The antibody Fv described here covers a patch of nuclear transport factor 2 from Dictyostelium discoideum where a helix near the N-terminus runs alongside a beta strand. The patch offers charged side chains, hydrophobic side chains and exposed backbone. In the starting design, the heavy chain loops span the helix and strand, while the light chain sits by the target's N-terminal end.

Target sequence: MQSVDPQVVGVGKQFVEHYYGIFDSNRAGLTQIYQQQTTLTWEGKFLSGADAIVKHIVELPFQQTNRKINSIDCQQTYQPGIMITVTGTLIIDGEAKNQLKFVQVFNLASNNGSFLLINDFFRLVLD

Starting design: VH: EVQLVQSGAEVKKPGESLKISCKASGYRFTNWWINWVRQMPGKGLEWMGRIYPGSSDTNYAGKFKDQVTISADKSISTAYLQWSSLKASDTAMYYCARHYEESWGYFDYWGQGTLVTVSS VL: DIQMTQSPSSLSASVGDRVTITCRASQDIRNYLNWYQQKPGKAPKLLIFWASYLQTGVPSRFSGSGSGTDFTFTISSLQPEDIATYYCQQYKNLPYTFGQGTKVEIK

In silico complex, binder last:
């Protein structure tokens, strides 16, 4: 049977819901998610470690954001862990005209019955 | 804990207006779609439409377009279904339900339902 | 609109029986199909999404299969608590549409 393990899909989708719930309500709360070993590439800018990553995100020129999620795809990785790809629309400051298509990739590593965010890629999708 | 709590049962006469509510808790209301689903007595489920509270985007099934209004109040995490003039054929159970992904409309949590009875 | 047709409309089976319900779409919906359970007096509950993915907390005796236009929902060993009406629902296109439902009863 050609299918992804439902447990992998469930964990990956819950992570995405949790991540954007924090990002869109209070970005400083992302310190709960980013680790010392996490790396982020944000529009080509590489950042390493929770402090640098959260500082970058908090300092983005947005007052508020919302995510209109289009799709979430999840696959088990061999490390082991979960690779997650998200597509959607970022809505900035409640303005319909400030809607930006994006893709984000999360790599979660399995760690003693839990998952840690290890890699994160964020890219605006330009037409 | 995620909850969708709907307003209580309504008994109405034809021609009256009505606004029923669906109050969300336990998640970020503005990041999720709220759907309304009708179930007429002894019948199956019918999708009526949805709203994305983060931008107030709506979609309606054709038969319900211009028959009802779907709206939301972000400040109190509440979605609404509203009729300007009820008909006897509006007698039904009405559910709200949420989904996350715009293109993946599977409803993981449902409200308890609101029974609307419209009779002369 | 995409029409969803379920078969049968109702069935009776004994505890332990394998129960099979089919759902047919009026056009290709790939795997954009959900299955819901509705017990009397209760809201529907999601069992399966993407034709075959089991929702978290749903017992493994429930399964789904199929793609395109023909889909199957199976209860491998019917339990007393499985008395309900089951609905398929497509989400390939708006408006989302449900099958008419299949009522499952114990003999």
């Amino acid at each position: 049977m050609q299918s992804v393990d439902p447990q992998v899909v469930g964990v990956g989708k819950q992570f995405v819901e949790h991540y954007y719930g924090i990002f869109d309500s209070n970005r400083a709360g992302l310190t709960q998610i980013y680790q010392q070993q996490t790396t982020l590439t944000w529009e080509g800018k590489f950042l390493s470690g929770a402090d640098a990553i959260v500082k970058h995100i908090v300092e983005l020129p947005f007052q508020q954001t919302n995510r209109k999620i289009n799709s979430i795809d999840c696959q088990q990785t061999y490390q082991p862990g979960i690779m997650i790809t998200v597509t959607g629309t970022l809505i900035i400051d409640g303005e319909a005209k400030n809607q930006l298509k994006f893709v984000q990739v999360f790599n979660l590593a399995s760690n003693n019955g839990s998952f840690l965010l290890i890699n994160d890629f964020f890219r605006l999708v330009l037409d | 804990e995620v909850q969708l709590v709907q307003s209580g049962a309504e008994v109405k006469k034809p021609g009256e207006s009505l606004k029923i509510s669906c109050k969300a808790s336990g998640y970020r209301f503005t990041n999720w779609w709220i759907n309304w689903v009708r179930q007429m007595p002894g019948k199956g489920l019918e999708w009526m439409g949805r709203i994305y509270p983060g931008s107030s985007d709506t979609n309606y099934a054709g038969k319900f377009k211009d028959q009802v209004t779907i709206s939301a109040d972000k400040s109190i995490s509440t979605a609404y279904l509203q009729w300007s003039s009820l008909k006897a054929s509006d007698t039904a159970m009405y559910y709200c339900a949420r989904h996350y992904e715009e293109s993946w409309g599977y409803f993981d949590y449902w409200g308890q339902g609101t029974l609307v009875t419209v009779s002369s | 609109d995409i029409q969803m047709t379920q078969s049968p409309s109702s069935l009776s089976a004994s505890v332990g029986d394998r129960v099979t319900i089919t759902c047919r779409a009026s056009q290709d919906i790939r795997n954009y199909l959900n299955w819901y359970q509705q017990k009397p007096g209760k809201a529907p509950k999601l069992l399966i999404f993407w034709a075959s993915y089991l929702q978290t907390g749903v017992p493994s005796r429930f399964s789904g299969s199929g793609s395109g236009t023909d889909f199957t929902f199976t209860i491998s060993s019917l339990q007393p608590e499985d008395i309900a009406t089951y609905y398929c629902q497509q989400y390939k296109n708006l408006p989302y549409t449900f099958g008419q439902g299949t009522k499952v009863e114990i003999k």

All structures and effects on binding come from computation, not measurement, and may be mistaken. Numbering is sequential along each chain and follows no antibody scheme. Binder residues are marked heavy or light, and the rest belong to the target.

Heavy Y106E, in CDR-H3, is predicted to bind more weakly than the starting design. The tyrosine only grazes Lys13 on the target helix, and a glutamate might seem a natural partner for that lysine. However, the mutant cannot be placed reliably on the target, which so light a contact does not explain. The ring may help support its own loop.

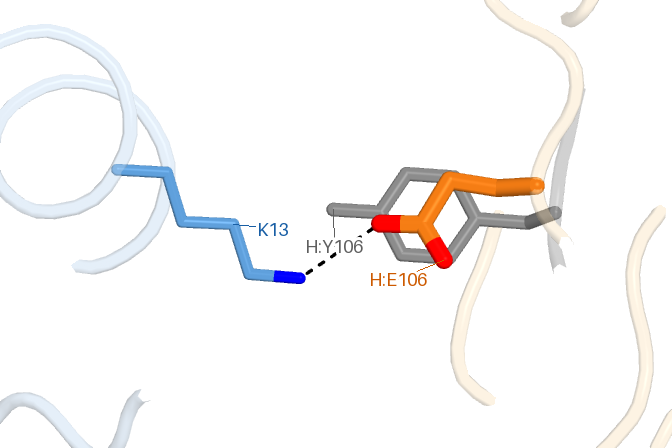
Heavy Y106E beside target Lys13, with the old side chain in gray, the new one in orange and the target in blue. Dashes in these pictures mark polar contacts in a single prediction; the discussion ignores those that don't recur across predictions.

Heavy Y100L, in the same loop, underperforms the starting design in silico. The tyrosine lies against Glu17 on the helix and Ile69 and Ile72 on the strand, bridging the two elements. With leucine, the binding mode becomes uncertain. Leucine is hydrophobic too, but it probably lacks the reach and flat face needed to cover this surface.

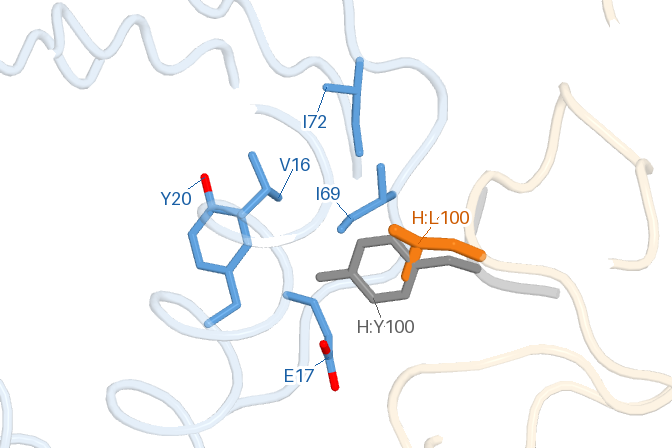
Heavy Y100L among target Val16, Glu17, Tyr20, Ile69 and Ile72.

With heavy W32Y, in CDR-H1, the modelled interface improves. Tryptophan simply rests against Glu17, whereas tyrosine keeps that contact and adds a hydrogen bond to it. A hydroxyl suits a carboxylate, and this is the likely source of the gain, which comes even though heavy Asp108 now brings its own negative charge near Glu17. The replacement is carried forward.

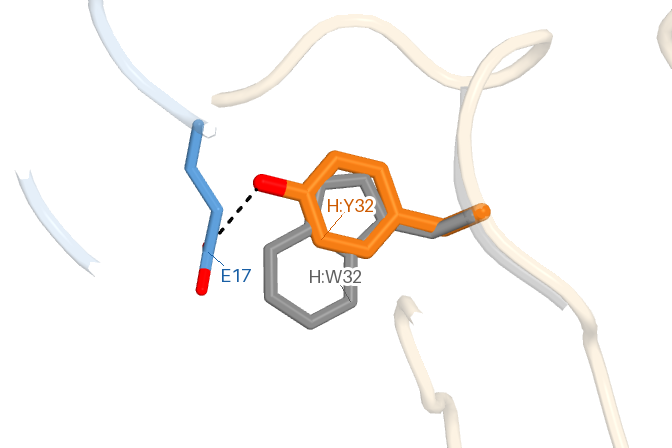
Heavy W32Y next to target Glu17.

Heavy E102M, in CDR-H3, is expected to hurt badly relative to the best design so far. The glutamate's main chain forms a hydrogen bond with the main chain of Ile69, and the methionine mutant has no dependable placement. Methionine could make the same backbone bond, so the contact alone does not account for the loss. An effect on the loop's shape or charge is possible.

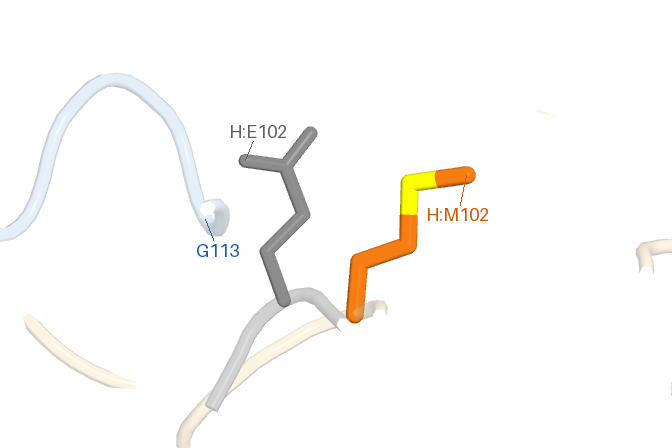
Heavy E102M near target Gly113, with the previous binder superimposed on the new pose.

One position earlier, heavy E101L is predicted to be very harmful. This glutamate forms a salt bridge with Lys13, lies against Ser71 and Ile72, and hydrogen bonds to the Ile72 backbone. No convincing complex emerges with leucine. Its side chain could offer hydrophobic contact but neither charge nor hydrogen bonding, which suggests that the carboxylate matters here.

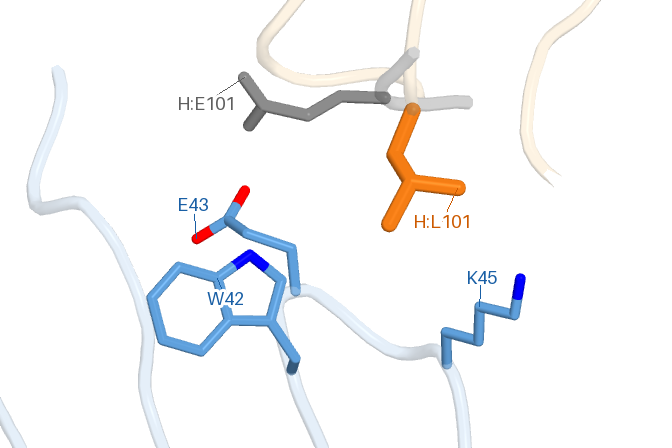
Heavy E101L with target Trp42, Glu43 and Lys45, the previous binder overlaid on the new pose.

The CDR-H1 mutant heavy W33Y is predicted to bind much more weakly. The tryptophan presses against Lys68 on the target strand, and with tyrosine the antibody's position is in doubt. A broad indole is a good surface for the long lysine side chain, and the smaller ring may cover it too poorly.

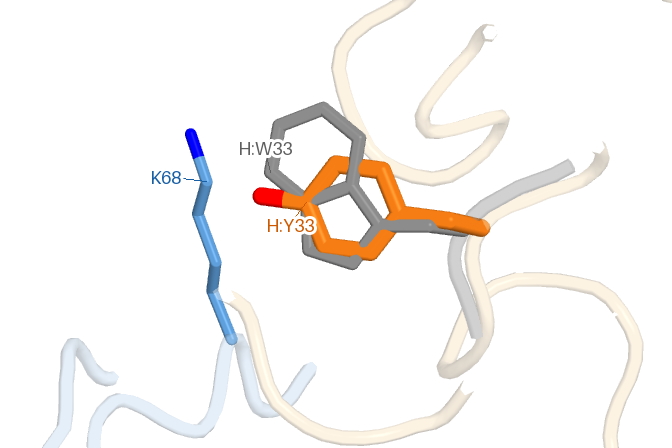
Heavy W33Y alongside target Lys68.

Light F49M, a framework replacement, underperforms by a wide margin in silico. The phenylalanine sits against Val9 near the start of the helix, while the methionine mutant settles into no trustworthy arrangement. Both side chains are hydrophobic, so the rigid shape of the ring may be what counts.

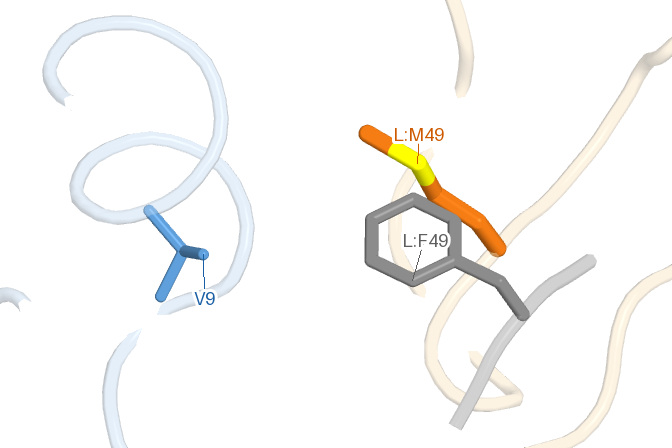
Light F49M beside target Val9.

The modelled interface deteriorates sharply with heavy Y52I, in CDR-H2. The tyrosine leans on Lys68 and hydrogen bonds to the backbone of Arg67 and Lys68. Isoleucine is short and branched and has no hydroxyl, so it presumably cannot reach or bond to the strand in the same way. How this mutant would sit on the target is unresolved.

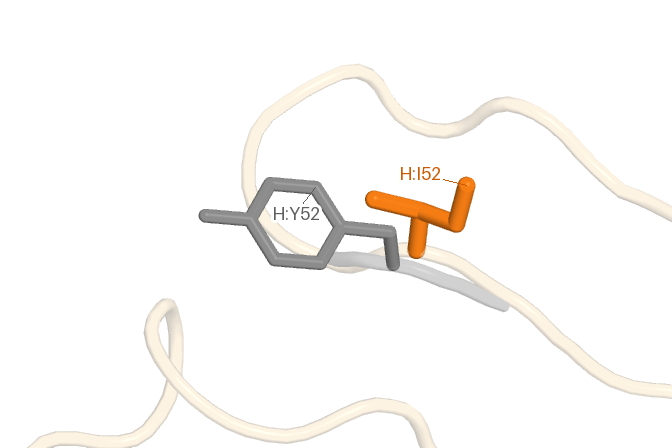
Heavy Y52I, with the previous binder superimposed on the new pose.

Light F49Y is expected to help. Where phenylalanine rests on Val9, tyrosine only brushes Val9 and Lys13, so the contacts do not explain the gain. Taken with the methionine mutant, the result suggests that the position prefers an aromatic ring and has room for a hydroxyl. The best design so far now carries heavy W32Y and light F49Y.

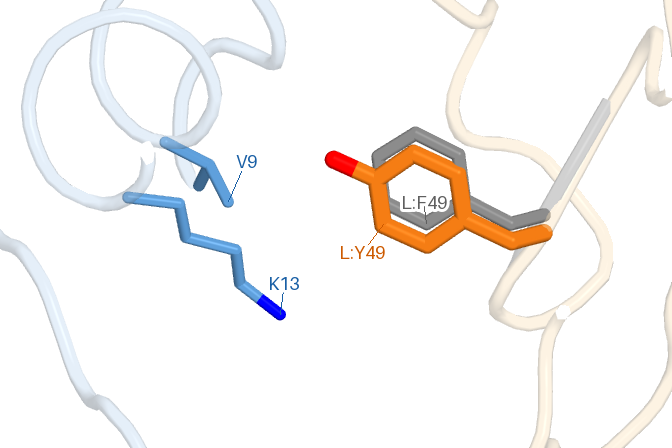
Light F49Y with target Val9 and Lys13.

Heavy Y100R is predicted to weaken binding greatly. Arginine could in principle pair with Glu17, but the tyrosine it replaces also covers Ile69 and Ile72, which are poor neighbors for a charge. The mutant yields no reliable complex. Since leucine also fares poorly, the site seems to favor an aromatic ring over either an aliphatic or a basic side chain.

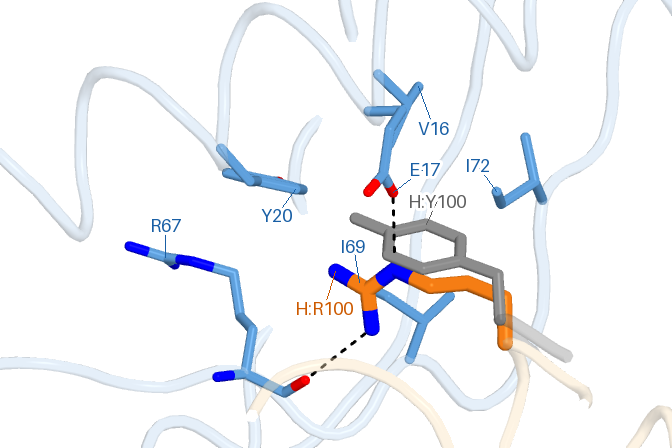
Heavy Y100R among target Val16, Glu17, Tyr20, Arg67, Ile69 and Ile72.

The double mutant heavy D57E/E101N heavily underperforms the best design so far in silico. Beforehand, heavy Asp57 in CDR-H2 forms a salt bridge with Lys68, and heavy Glu101 forms one with Lys13. Afterward, the binding mode is too uncertain to assign contacts. The first replacement keeps its charge on a longer side chain, while the second gives up its charge. Losing the partner for Lys13 would fit the result for heavy E101L, but the two effects cannot be separated.

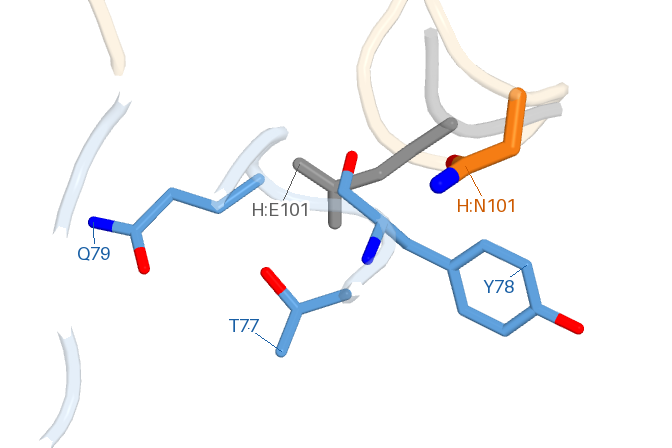
Heavy E101N with target Thr77, Tyr78 and Gln79, the previous binder overlaid on the new pose.

The double mutant heavy S55D/E101D is predicted to bind far more tightly. Heavy Ser55, in CDR-H2, hardly reaches Ile91 and Gln99. An aspartate there lies against Ile91, hydrogen bonds to Gln99 and forms a salt bridge with Lys68. In CDR-H3, the shorter heavy Asp101 keeps the salt bridge with Lys13 and nestles against Ile69 and Ile72, giving up the glutamate's contact with Ser71 and its bond to the Ile72 backbone.

The surroundings shift as well. Heavy Tyr52 gains contact with Arg67, heavy Tyr100 meets Lys13, and heavy Glu102 pairs its backbone with that of Asn70. Hydrogen bonds are lost from heavy Asn31 to the Arg67 backbone, from heavy Tyr52 to the Lys68 backbone and from heavy Ser103 to the Asn70 side chain. Adding an acid near Lys68 while keeping one at Lys13 is a plausible reason for the gain, though neither replacement can be credited alone. Both are carried forward.

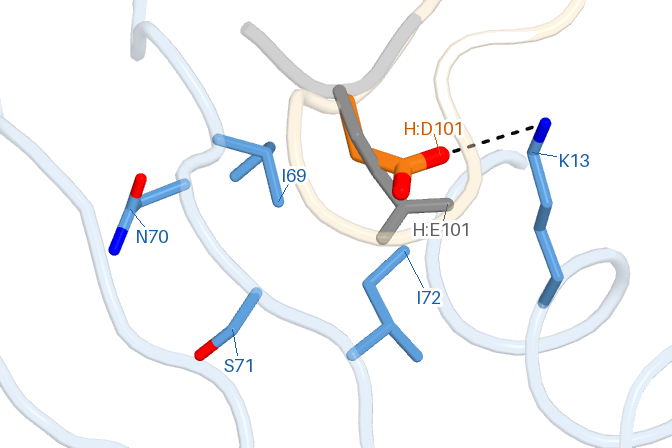
Heavy E101D among target Lys13, Ile69, Asn70, Ser71 and Ile72.

Heavy Y106W is expected to hurt severely. In the best design so far, heavy Tyr106 both lies against Lys13 and hydrogen bonds to it, and tryptophan retains only the packing. The salt bridge between heavy Arg98 and Glu17 also disappears, as do the contacts of heavy Tyr100 with Lys13 and light Tyr49 with Val9. Heavy Trp104 now touches Lys13 and heavy Tyr52 regains its bond to the Lys68 backbone, but these apparently do not compensate. The bulkier ring may push its neighbors out of place.

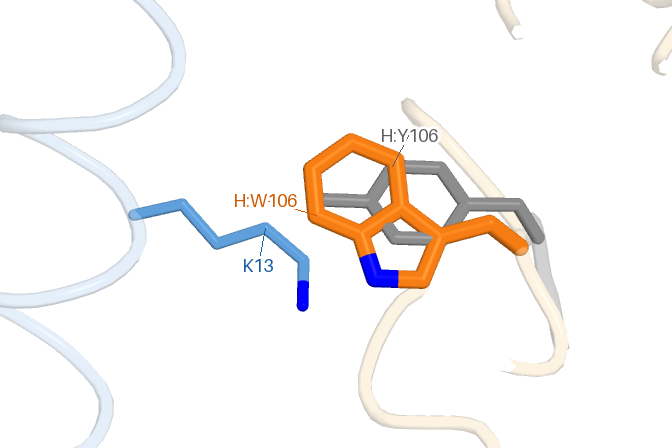
Heavy Y106W next to target Lys13.

With heavy S103H, in CDR-H3, the modelled interface deteriorates. Histidine preserves the serine's backbone pairing with Asn70 and its contact with Ser71, but loses the hydrogen bond to the Ile72 backbone. Farther away, heavy Asn31 trades its bond to Asp24 for one to the Tyr20 backbone, and heavy Tyr52 loses contact with Arg67 and Ile91. Heavy Arg28 and heavy Asp55 pick up contacts with Gly21 and Ala96, respectively. A small hydroxyl probably fits against the strand better than an imidazole does.

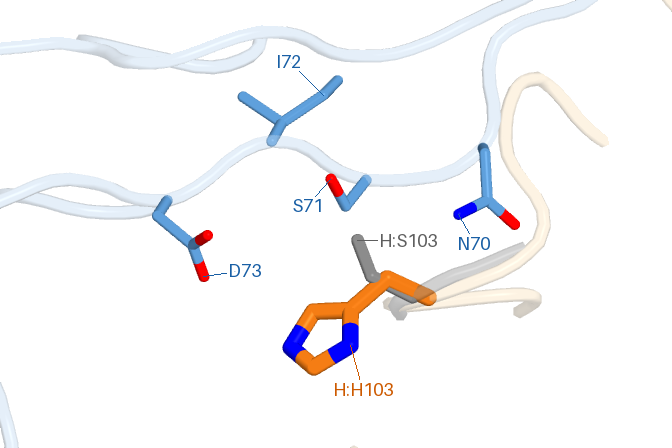
Heavy S103H alongside target Asn70, Ser71, Ile72 and Asp73.

The best design overall combines heavy W32Y/S55D/E101D with light F49Y. It is predicted to bind far more tightly than the starting design, and its interface is modelled with confidence.

Final design: VH: EVQLVQSGAEVKKPGESLKISCKASGYRFTNYWINWVRQMPGKGLEWMGRIYPGDSDTNYAGKFKDQVTISADKSISTAYLQWSSLKASDTAMYYCARHYDESWGYFDYWGQGTLVTVSS VL: DIQMTQSPSSLSASVGDRVTITCRASQDIRNYLNWYQQKPGKAPKLLIYWASYLQTGVPSRFSGSGSGTDFTFTISSLQPEDIATYYCQQYKNLPYTFGQGTKVEIK

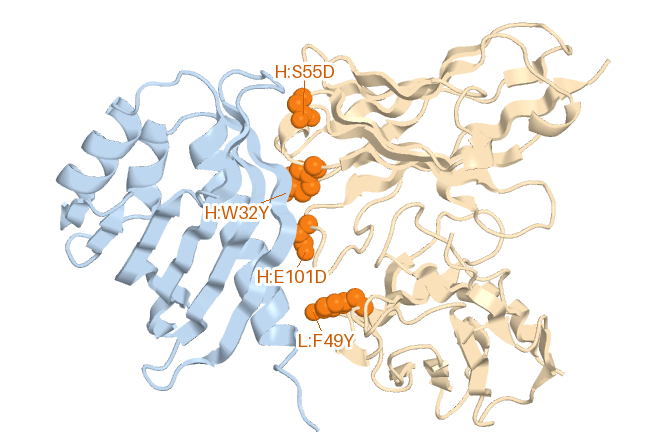
The whole final complex, with the target in pale blue, the binder in pale orange and the side chains that differ from the start as orange spheres.

Against this target, the predictions favor a binder that surrounds each of two lysines with acids and aromatic rings. Lys13 pairs with heavy Asp101 and is flanked by heavy Tyr100 and heavy Tyr106. Lys68 pairs with heavy Asp55 and heavy Asp57 and lies against heavy Trp33 and heavy Tyr52. Glu17 takes a hydrogen bond from heavy Tyr32 and a salt bridge from heavy Arg98. Along the strand from Ile69 to Ile72, the models favor backbone hydrogen bonds with CDR-H3, with glutamate at heavy position 102 and a small serine at heavy position 103. Tyrosine is preferred at light position 49, where in the final model it touches Val9 and hydrogen bonds to the Pro6 backbone.

The predictions argue against removing the charge at heavy positions 101 or 102, and against giving up the rings at heavy positions 52, 100 and 106 or light position 49. Ring size also has to match the site: tyrosine is favored over tryptophan at heavy positions 32 and 106, and tryptophan over tyrosine at heavy position 33.